Refining a minibinder against a bacterial pyrophosphokinase

Our target is bacterial 2-amino-4-hydroxy-6-hydroxymethyldihydropteridine pyrophosphokinase: MARHIAYIGLGSNLGDRYSNLARAVDRIRQLPSTLVEGQSGNYLTAPMGPRDQPDFLNSVIGISTEMSPGGLLDALKEIEKSLGREETYRWGPRLIDIDILLYDEIVIDEEDLKIPHPRMHEREFALEPLCEIAPDALHPAMGKTVEQILRELRNK

We start from this 68-residue minibinder: EIYITFRIDGPLDDEDVDELIEFVRERAARSPEYREAALAMMRGLLAEPFFENEELAERVRAEYRRLQ

Structure prediction before any mutation:
């Protein structure tokens, strides 16, 4: 089966945020035919304006995988559920958010699967860590590199 | 939505605090909205044990007071 490069955004604003990110990465390493090829540092994210929510801790990893985009999404959502279930109520807030940012240079726009992530180009907390590990990665819908998108976002 | 982000991988040491102070000053100079975000970030860091020692936390606290 062909191997693919994907970039995965991770975020946590509840509980031990460092541990939540680390455990998510460990679970992703256990996925079939999947290798973690790069990992950003962690980034503290403060939203503009008054908020009652705690700051998020965000990171991005790069993986190589034989999993399809849909199979990967399903697996990542199961990891989200598993980690949340271990730390909170069954229906409590999730401790971790896991998103597919990019998968090769493909575009998928289906009801339950959107790649590139539809909001990544507006989110410094996704772009900054992604740019750390893959500044030249192409956003195929925009025809721009991650570095270009981050630079343009910061100049607005 | 606009956010500010700062790289943090463990307890902040001297060099991290130097970088943080430079970062919050630059962001705060951009606009009132960026200034609010920079102040909020410093408040969040000061409320938890993110610093290697209290002297480093006090440096950030002094910067917070300066920018208020």
């Amino acid at each position: 089966m062909a191997r693919h490069i994907a970039y995965i955004g991770l975020g946590s604003n509840l509980g031990d945020r460092y541990s939540n990110l680390a455990r998510a990465v460990d679970r992703i390493r256990q996925l079939p035919s999947t290798l973690v090829e790069g990992q950003s540092g962690n980034y503290l994210t403060a939203p503009m304006g008054p908020r009652d929510q705690p700051d998020f801790l965000n990171s991005v990893i790069g993986i190589s995988t034989e999993m399809s985009p849909g199979g990967l999404l399903d697996a990542l959502k199961e990891i989200e559920k598993s980690l949340g279930r271990e730390e909170t109520y069954r229906w409590g807030p999730r401790l971790i958010d896991i998103d597919i940012l990019l998968y090769d240079e493909i575009v998928i726009d289906e009801e339950d699967l959107k790649i590139p992530h539809p909001r990544m180009h507006e989110r410094e907390f996704a772009l900054e860590p992604l740019c750390e590990i893959a500044p030249d990665a192409l956003h195929p819908a925009m025809g721009k590199t991650v570095e270009q998108i981050l630079r343009e976002l910061r100049n607005k | 939505e606009i956010y500010i982000t700062f790289r943090i991988d463990g307890p902040l040491d001297d060099e991290d605090v130097d970088e943080l102070i430079e970062f919050v000053r630059e962001r705060a100079a951009r606009s009132p909205e960026y200034r609010e975000a920079a102040l909020a970030m410093m408040r969040g860091l000061l409320a938890e044990p993110f610093f290697e020692n209290e002297e480093l936390a006090e440096r950030v606290r002094a910067e917070y007071r300066r920018l208020q």

Consider the site. The binder's first strand and the loop before it lie along a target strand, with binder residues 2, 4, 6 and 8 making backbone hydrogen bonds to the target's Met48, Ala46, Leu44 and Asn42, respectively. The binder's second helix covers the target's Leu44 and Ala46. Every structure and binding outcome here comes from computation rather than experiment. Each trial makes one substitution in the best binder so far, which we call the working design.

We begin with p.Phe6Met, in the binder's strand, where phenylalanine pairs its backbone with the target's Leu44. Per the model, this probably impairs recognition of the target. No reliable bound arrangement emerges. Methionine offers the same backbone groups, so the ring may matter for holding the strand in shape.

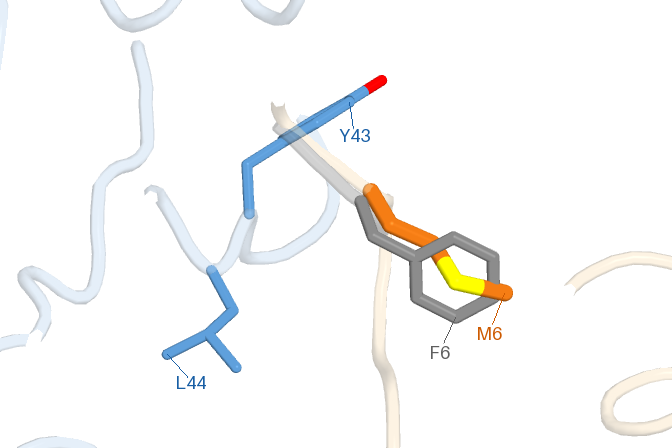
The substitution p.Phe6Met, with the old side chain in gray, the new one in orange, and the target's Tyr43 and Leu44 in blue. Throughout, dashed lines are the polar contacts of just the one model drawn; some don't hold up in repeat predictions, and the text doesn't count them.

Next is p.Glu33Ile, in the second helix, where glutamate rests against the target's Met48. Taken on its own, it appears binding-neutral in the prediction, and we keep glutamate. Isoleucine touches the same methionine, suggesting that either side chain can supply this contact.

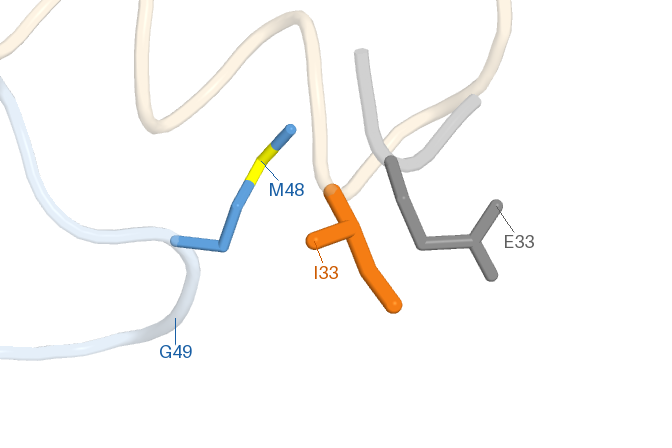
A view of p.Glu33Ile beside the target's Met48 and Gly49.

Back on the strand, p.Ile8Phe replaces an isoleucine that lies against the target's Tyr43 and Leu44 and pairs with Asn42. This may make the binder far more potent in predicted binding, and it becomes the working design. Phenylalanine keeps the backbone pairing and nestles against the target's Tyr18, Asn42 and Leu57, probably filling space that isoleucine cannot reach. The binder's Pro49 and Phe50 also gain contact with the target's Asp16 and Arg17, while its Tyr3 and Thr5 leave the target's Phe125.

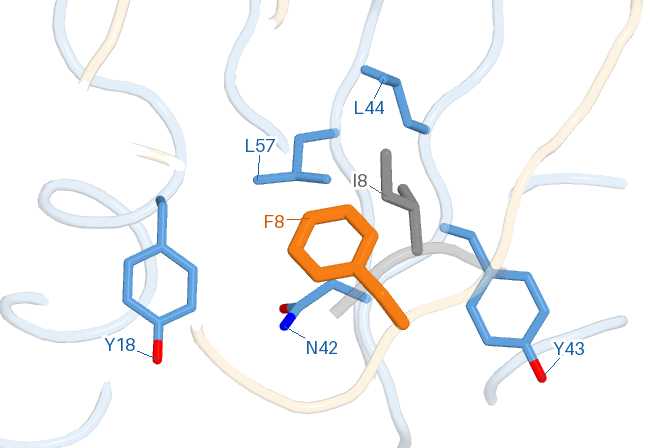
Here p.Ile8Phe appears among the target's Tyr18, Asn42, Tyr43, Leu44 and Leu57.

In the following loop, p.Asp9Pro replaces an aspartate whose backbone hydrogen-bonds to the target's Asn42. Per the model, recognition probably suffers greatly. Proline only grazes the target's Gly41 and Asn42, and the binder's Phe50 loses the target's Arg17. Proline's constrained backbone and missing amide hydrogen could both explain the lost bond.

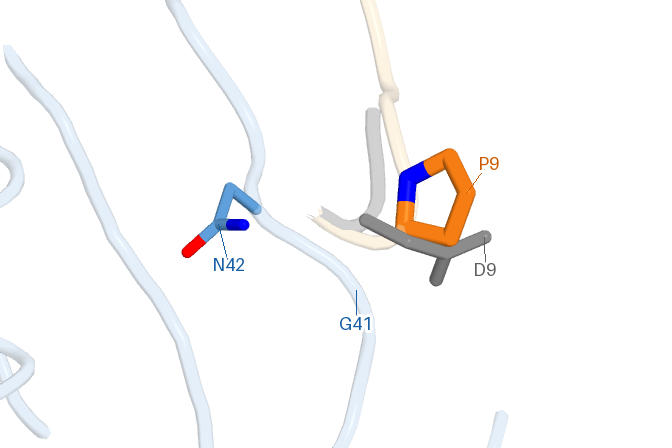
The site of p.Asp9Pro, with the target's Gly41 and Asn42.

With p.Phe8Asn, a small polar group replaces the ring that meets the target's Tyr18, Asn42 and Leu57. By itself, this appears to strongly disfavor predicted binding. The binder cannot be placed with confidence, plausibly because asparagine lacks the nonpolar surface this patch needs.

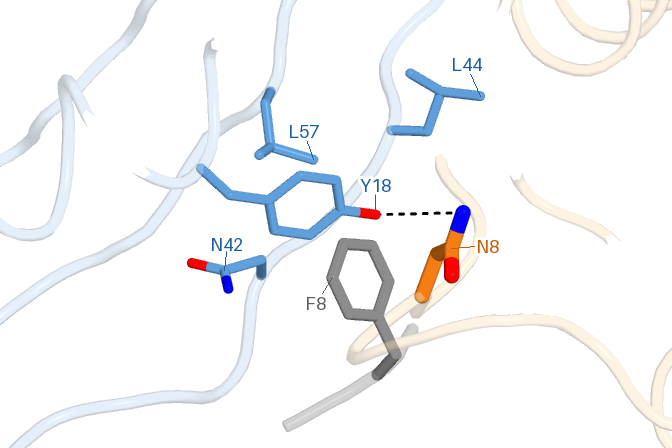
A view of p.Phe8Asn with the target's Tyr18, Asn42, Leu44 and Leu57.

Now take p.Pro11Glu, at a loop proline that leans on the target's Tyr18. Relative to the working design, the binder is predicted to be much less potent. Glutamate hardly reaches that tyrosine, and binder residues 8 and 9 each lose a hydrogen bond to the target's Asn42. Proline probably both shapes the loop and offers a surface suited to an aromatic ring.

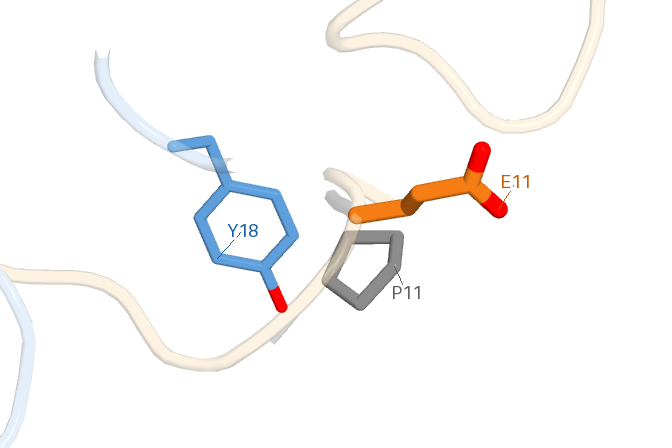
Here p.Pro11Glu sits beside the target's Tyr18.

At the binder's amino terminus, p.Glu1Arg reverses the charge of a residue that just brushes the target's Met48. The model suggests that this impairs recognition. Arginine finds no lasting partner on the target, and such sparse contacts do not explain the decline.

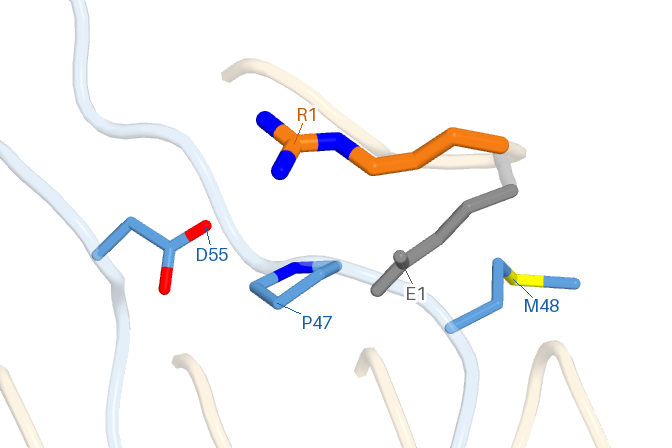
The site of p.Glu1Arg, with the target's Pro47, Met48 and Asp55.

The same glutamate, with its glancing contact to the target's Met48, changes again in p.Glu1Tyr. Taken alone, this appears to disfavor binding in the model. Tyrosine does reach the target's Arg51, so an added contact need not mean an improvement. The reason for the decline is unclear.

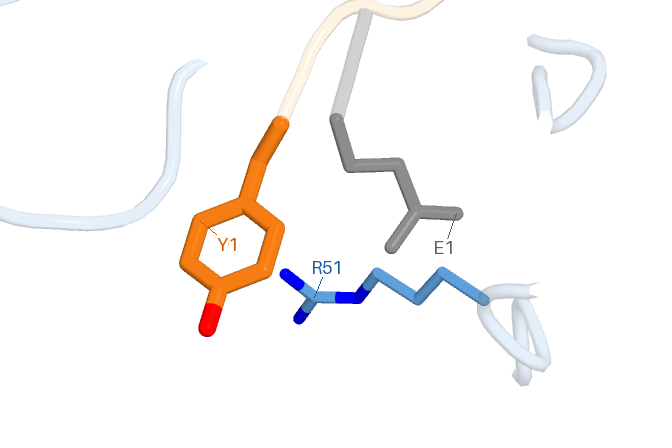
A view of p.Glu1Tyr near the target's Arg51, with the old binder laid onto the new pose.

We turn to p.Arg7Gln. This strand arginine lies against the target's Tyr43 and forms a salt bridge with its Glu132. The substitution may leave the binder far less potent than the working design, by the model's estimate. No dependable complex is found. Glutamine is shorter and neutral, so losing the salt bridge is a likely cause.

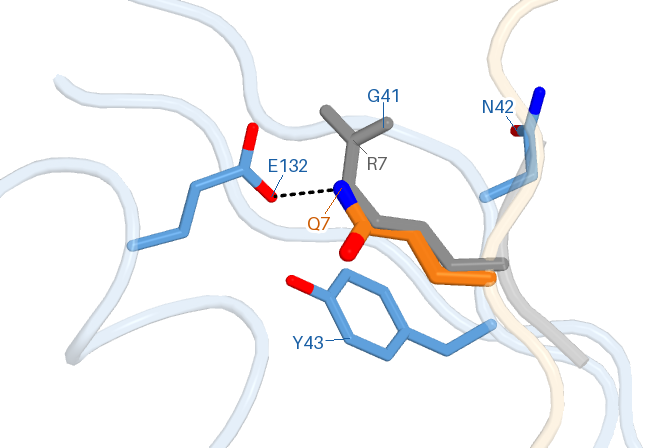
Here p.Arg7Gln appears with the target's Gly41, Asn42, Tyr43 and Glu132.

Next door, p.Phe6Lys puts a charge on the residue whose backbone pairs with the target's Leu44. Per the model, this probably impairs recognition severely. As with methionine, the binder's placement becomes uncertain. Both replacements are flexible and nonaromatic, which supports the idea that the ring steadies the strand.

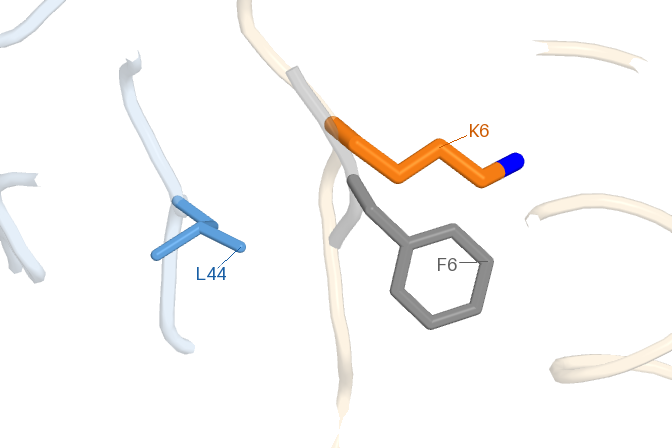
The site of p.Phe6Lys, with the target's Leu44.

With p.Phe8Trp, we enlarge the ring that sits against the target's Tyr18, Asn42 and Leu57. On its own, this appears to weaken predicted binding sharply. Tryptophan retains the backbone pairing and touches the target's Asn42, Leu44 and Leu57, but loses Tyr18. The binder's Asp9 and Pro49 also lose their links to the target's Asn42 and Asp16. The larger ring probably cannot settle where phenylalanine does.

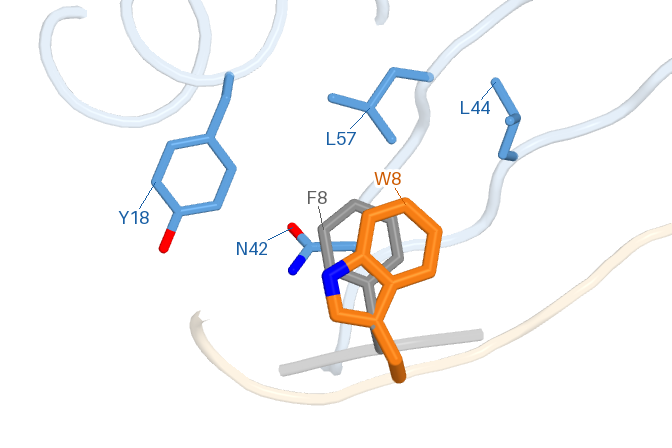
A view of p.Phe8Trp among the target's Tyr18, Asn42, Leu44 and Leu57.

Early in the strand, p.Tyr3Ala removes a ring that covers the target's Thr45, Ala46 and Pro47 and hydrogen-bonds to Gln53. This may render the binder more potent in predicted binding, and we carry it forward. Alanine only skims target residues 45 to 48. Meanwhile, the binder's Phe50 leaves the target's Arg17, and its Asp9 lies near the target's similarly charged Glu132. These contacts do not explain the gain, though a small side chain might let the strand settle more easily.

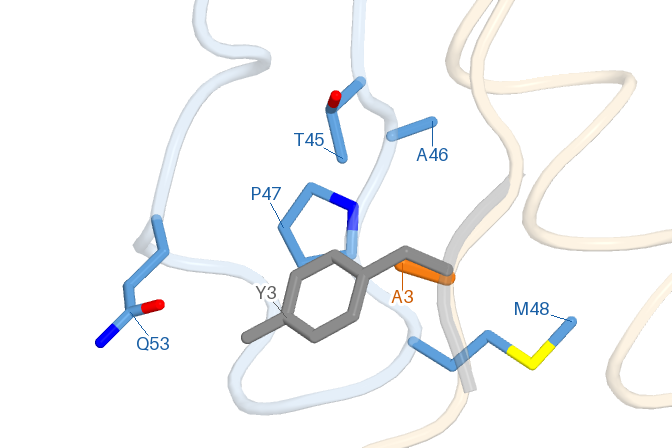
Here p.Tyr3Ala appears with the target's Thr45, Ala46, Pro47, Met48 and Gln53.

In p.Arg7Tyr, an aromatic residue replaces the arginine that engages the target's Tyr43 and Glu132. The model indicates that recognition is probably much poorer. It finds no convincing placement, suggesting that a ring cannot make up for the missing positive charge.

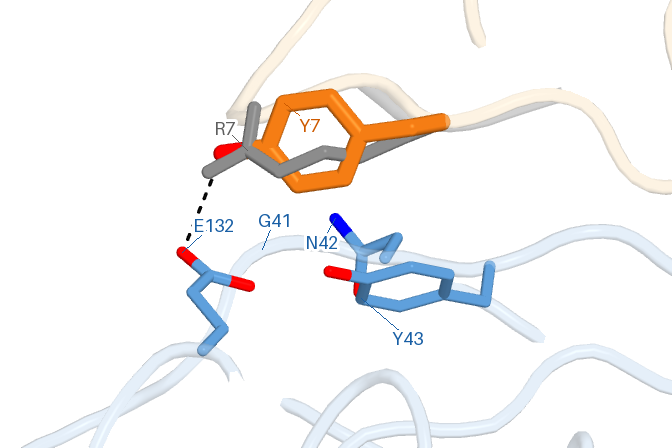
The site of p.Arg7Tyr, with the target's Tyr43 and Glu132.

Then p.Arg7Leu puts an aliphatic side chain where arginine meets those same two target residues. Taken on its own, this appears to strongly disfavor modelled binding. Again the bound arrangement is unresolved. Polar, aromatic and aliphatic replacements all fare similarly, pointing to arginine's charge and reach as the likely requirement.

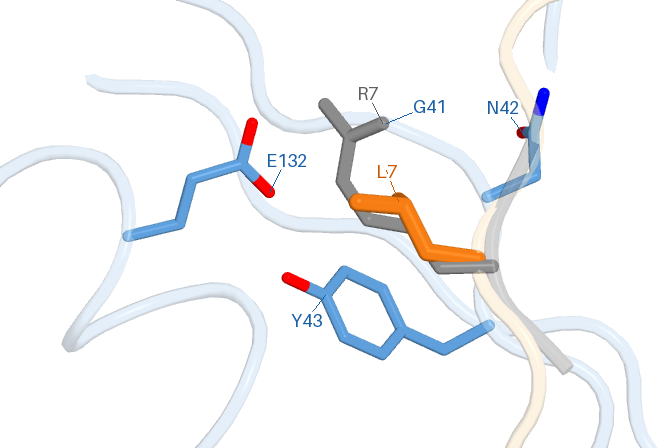
A view of p.Arg7Leu beside the target's Tyr43 and Glu132.

On the second helix, p.Gly44Thr adds a side chain where glycine makes a backbone hydrogen bond to the target's Arg17. The binder is predicted to become far more potent, and threonine joins the working design. It presses against the target's Arg17 and Asp55 and hydrogen-bonds to the latter. The binder's Glu48 gains packing against that arginine too, although its Ile2 loses packing against the target's Met48. Threonine probably fills a gap while offering a hydroxyl suited to these polar surroundings.

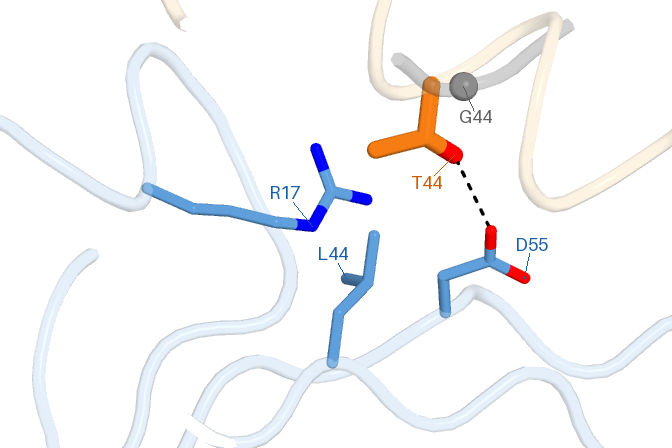
Here p.Gly44Thr appears with the target's Arg17, Leu44 and Asp55.

In mid-strand, p.Thr5Trp replaces a threonine that touches the target's Tyr43 and hydrogen-bonds to its Thr45. Per the model, this probably causes a large loss of recognition. Tryptophan spreads across the target's Tyr43, Thr45, Glu124 and Phe125, but the hydrogen bond is gone. That loss, or strain from the added bulk, may outweigh the broader contact.

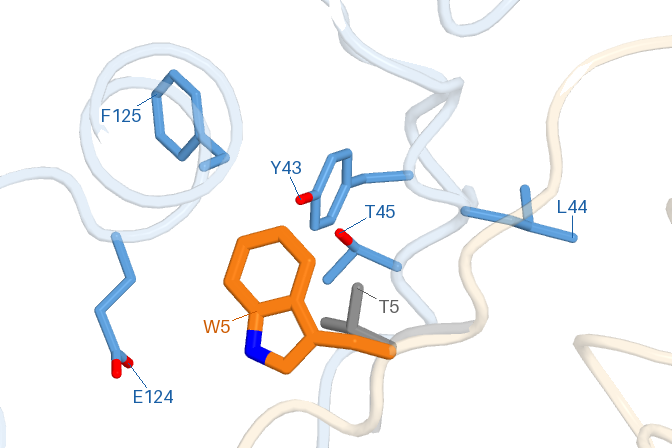
The site of p.Thr5Trp, with the target's Tyr43, Thr45, Glu124 and Phe125.

With p.Glu1Met, we revisit the terminal glutamate, which now rests on the target's Met48. In isolation, the substitution appears neutral for predicted binding, so glutamate stays. Methionine meets the target's Pro47 and Phe56 instead, and the binder's Ile2 regains its packing against the target's Met48. This looks like an even trade.

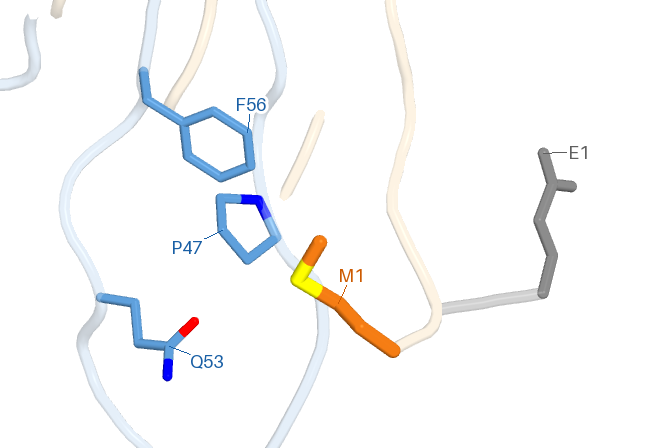
A view of p.Glu1Met with the target's Pro47, Gln53 and Phe56, the old binder superimposed on the new pose.

The best design therefore carries p.Ile8Phe, p.Tyr3Ala and p.Gly44Thr. Its interface is confidently modelled, and its predicted binding is far better than at the start.

Here is its sequence: EIAITFRFDGPLDDEDVDELIEFVRERAARSPEYREAALAMMRTLLAEPFFENEELAERVRAEYRRLQ

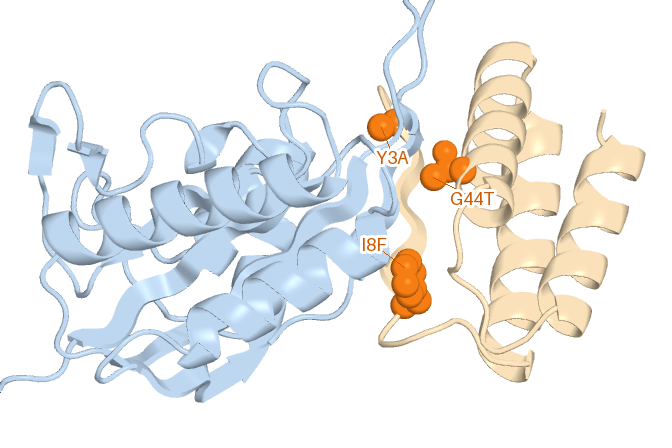
The whole final complex, with the target in pale blue, the binder in pale orange, and side chains that differ from the start as orange spheres.

So what does this target want? The predictions favor a binder strand paired through positions 2, 4, 6 and 8 with the target's backbone from Met48 to Asn42. Along that strand, they favor Phe6, perhaps for structural support, Arg7 for its salt bridge to the target's Glu132, and Phe8 for its fit against the target's Tyr18 and Leu57. Small side chains do better than large rings at binder positions 3 and 5, with alanine at the first and a hydrogen-bonding threonine at the second.

Beyond the strand, they favor a backbone free to hydrogen-bond at binder position 9, and Pro11 against the target's Tyr18. On the helix, the binder's small polar Thr44 suits the target's Arg17 and Asp55. The binder's nonpolar Met41 and Leu45 cover the target's Leu44, and its Glu48 pairs with the target's Arg17, though no trial tests these three.

Binder position 33 tolerates isoleucine, and position 1 tolerates methionine. The predictions argue against arginine or tyrosine at position 1, flexible replacements for Phe6, neutral replacements for Arg7, a small polar or oversized side chain at 8, proline at 9, and glutamate at 11.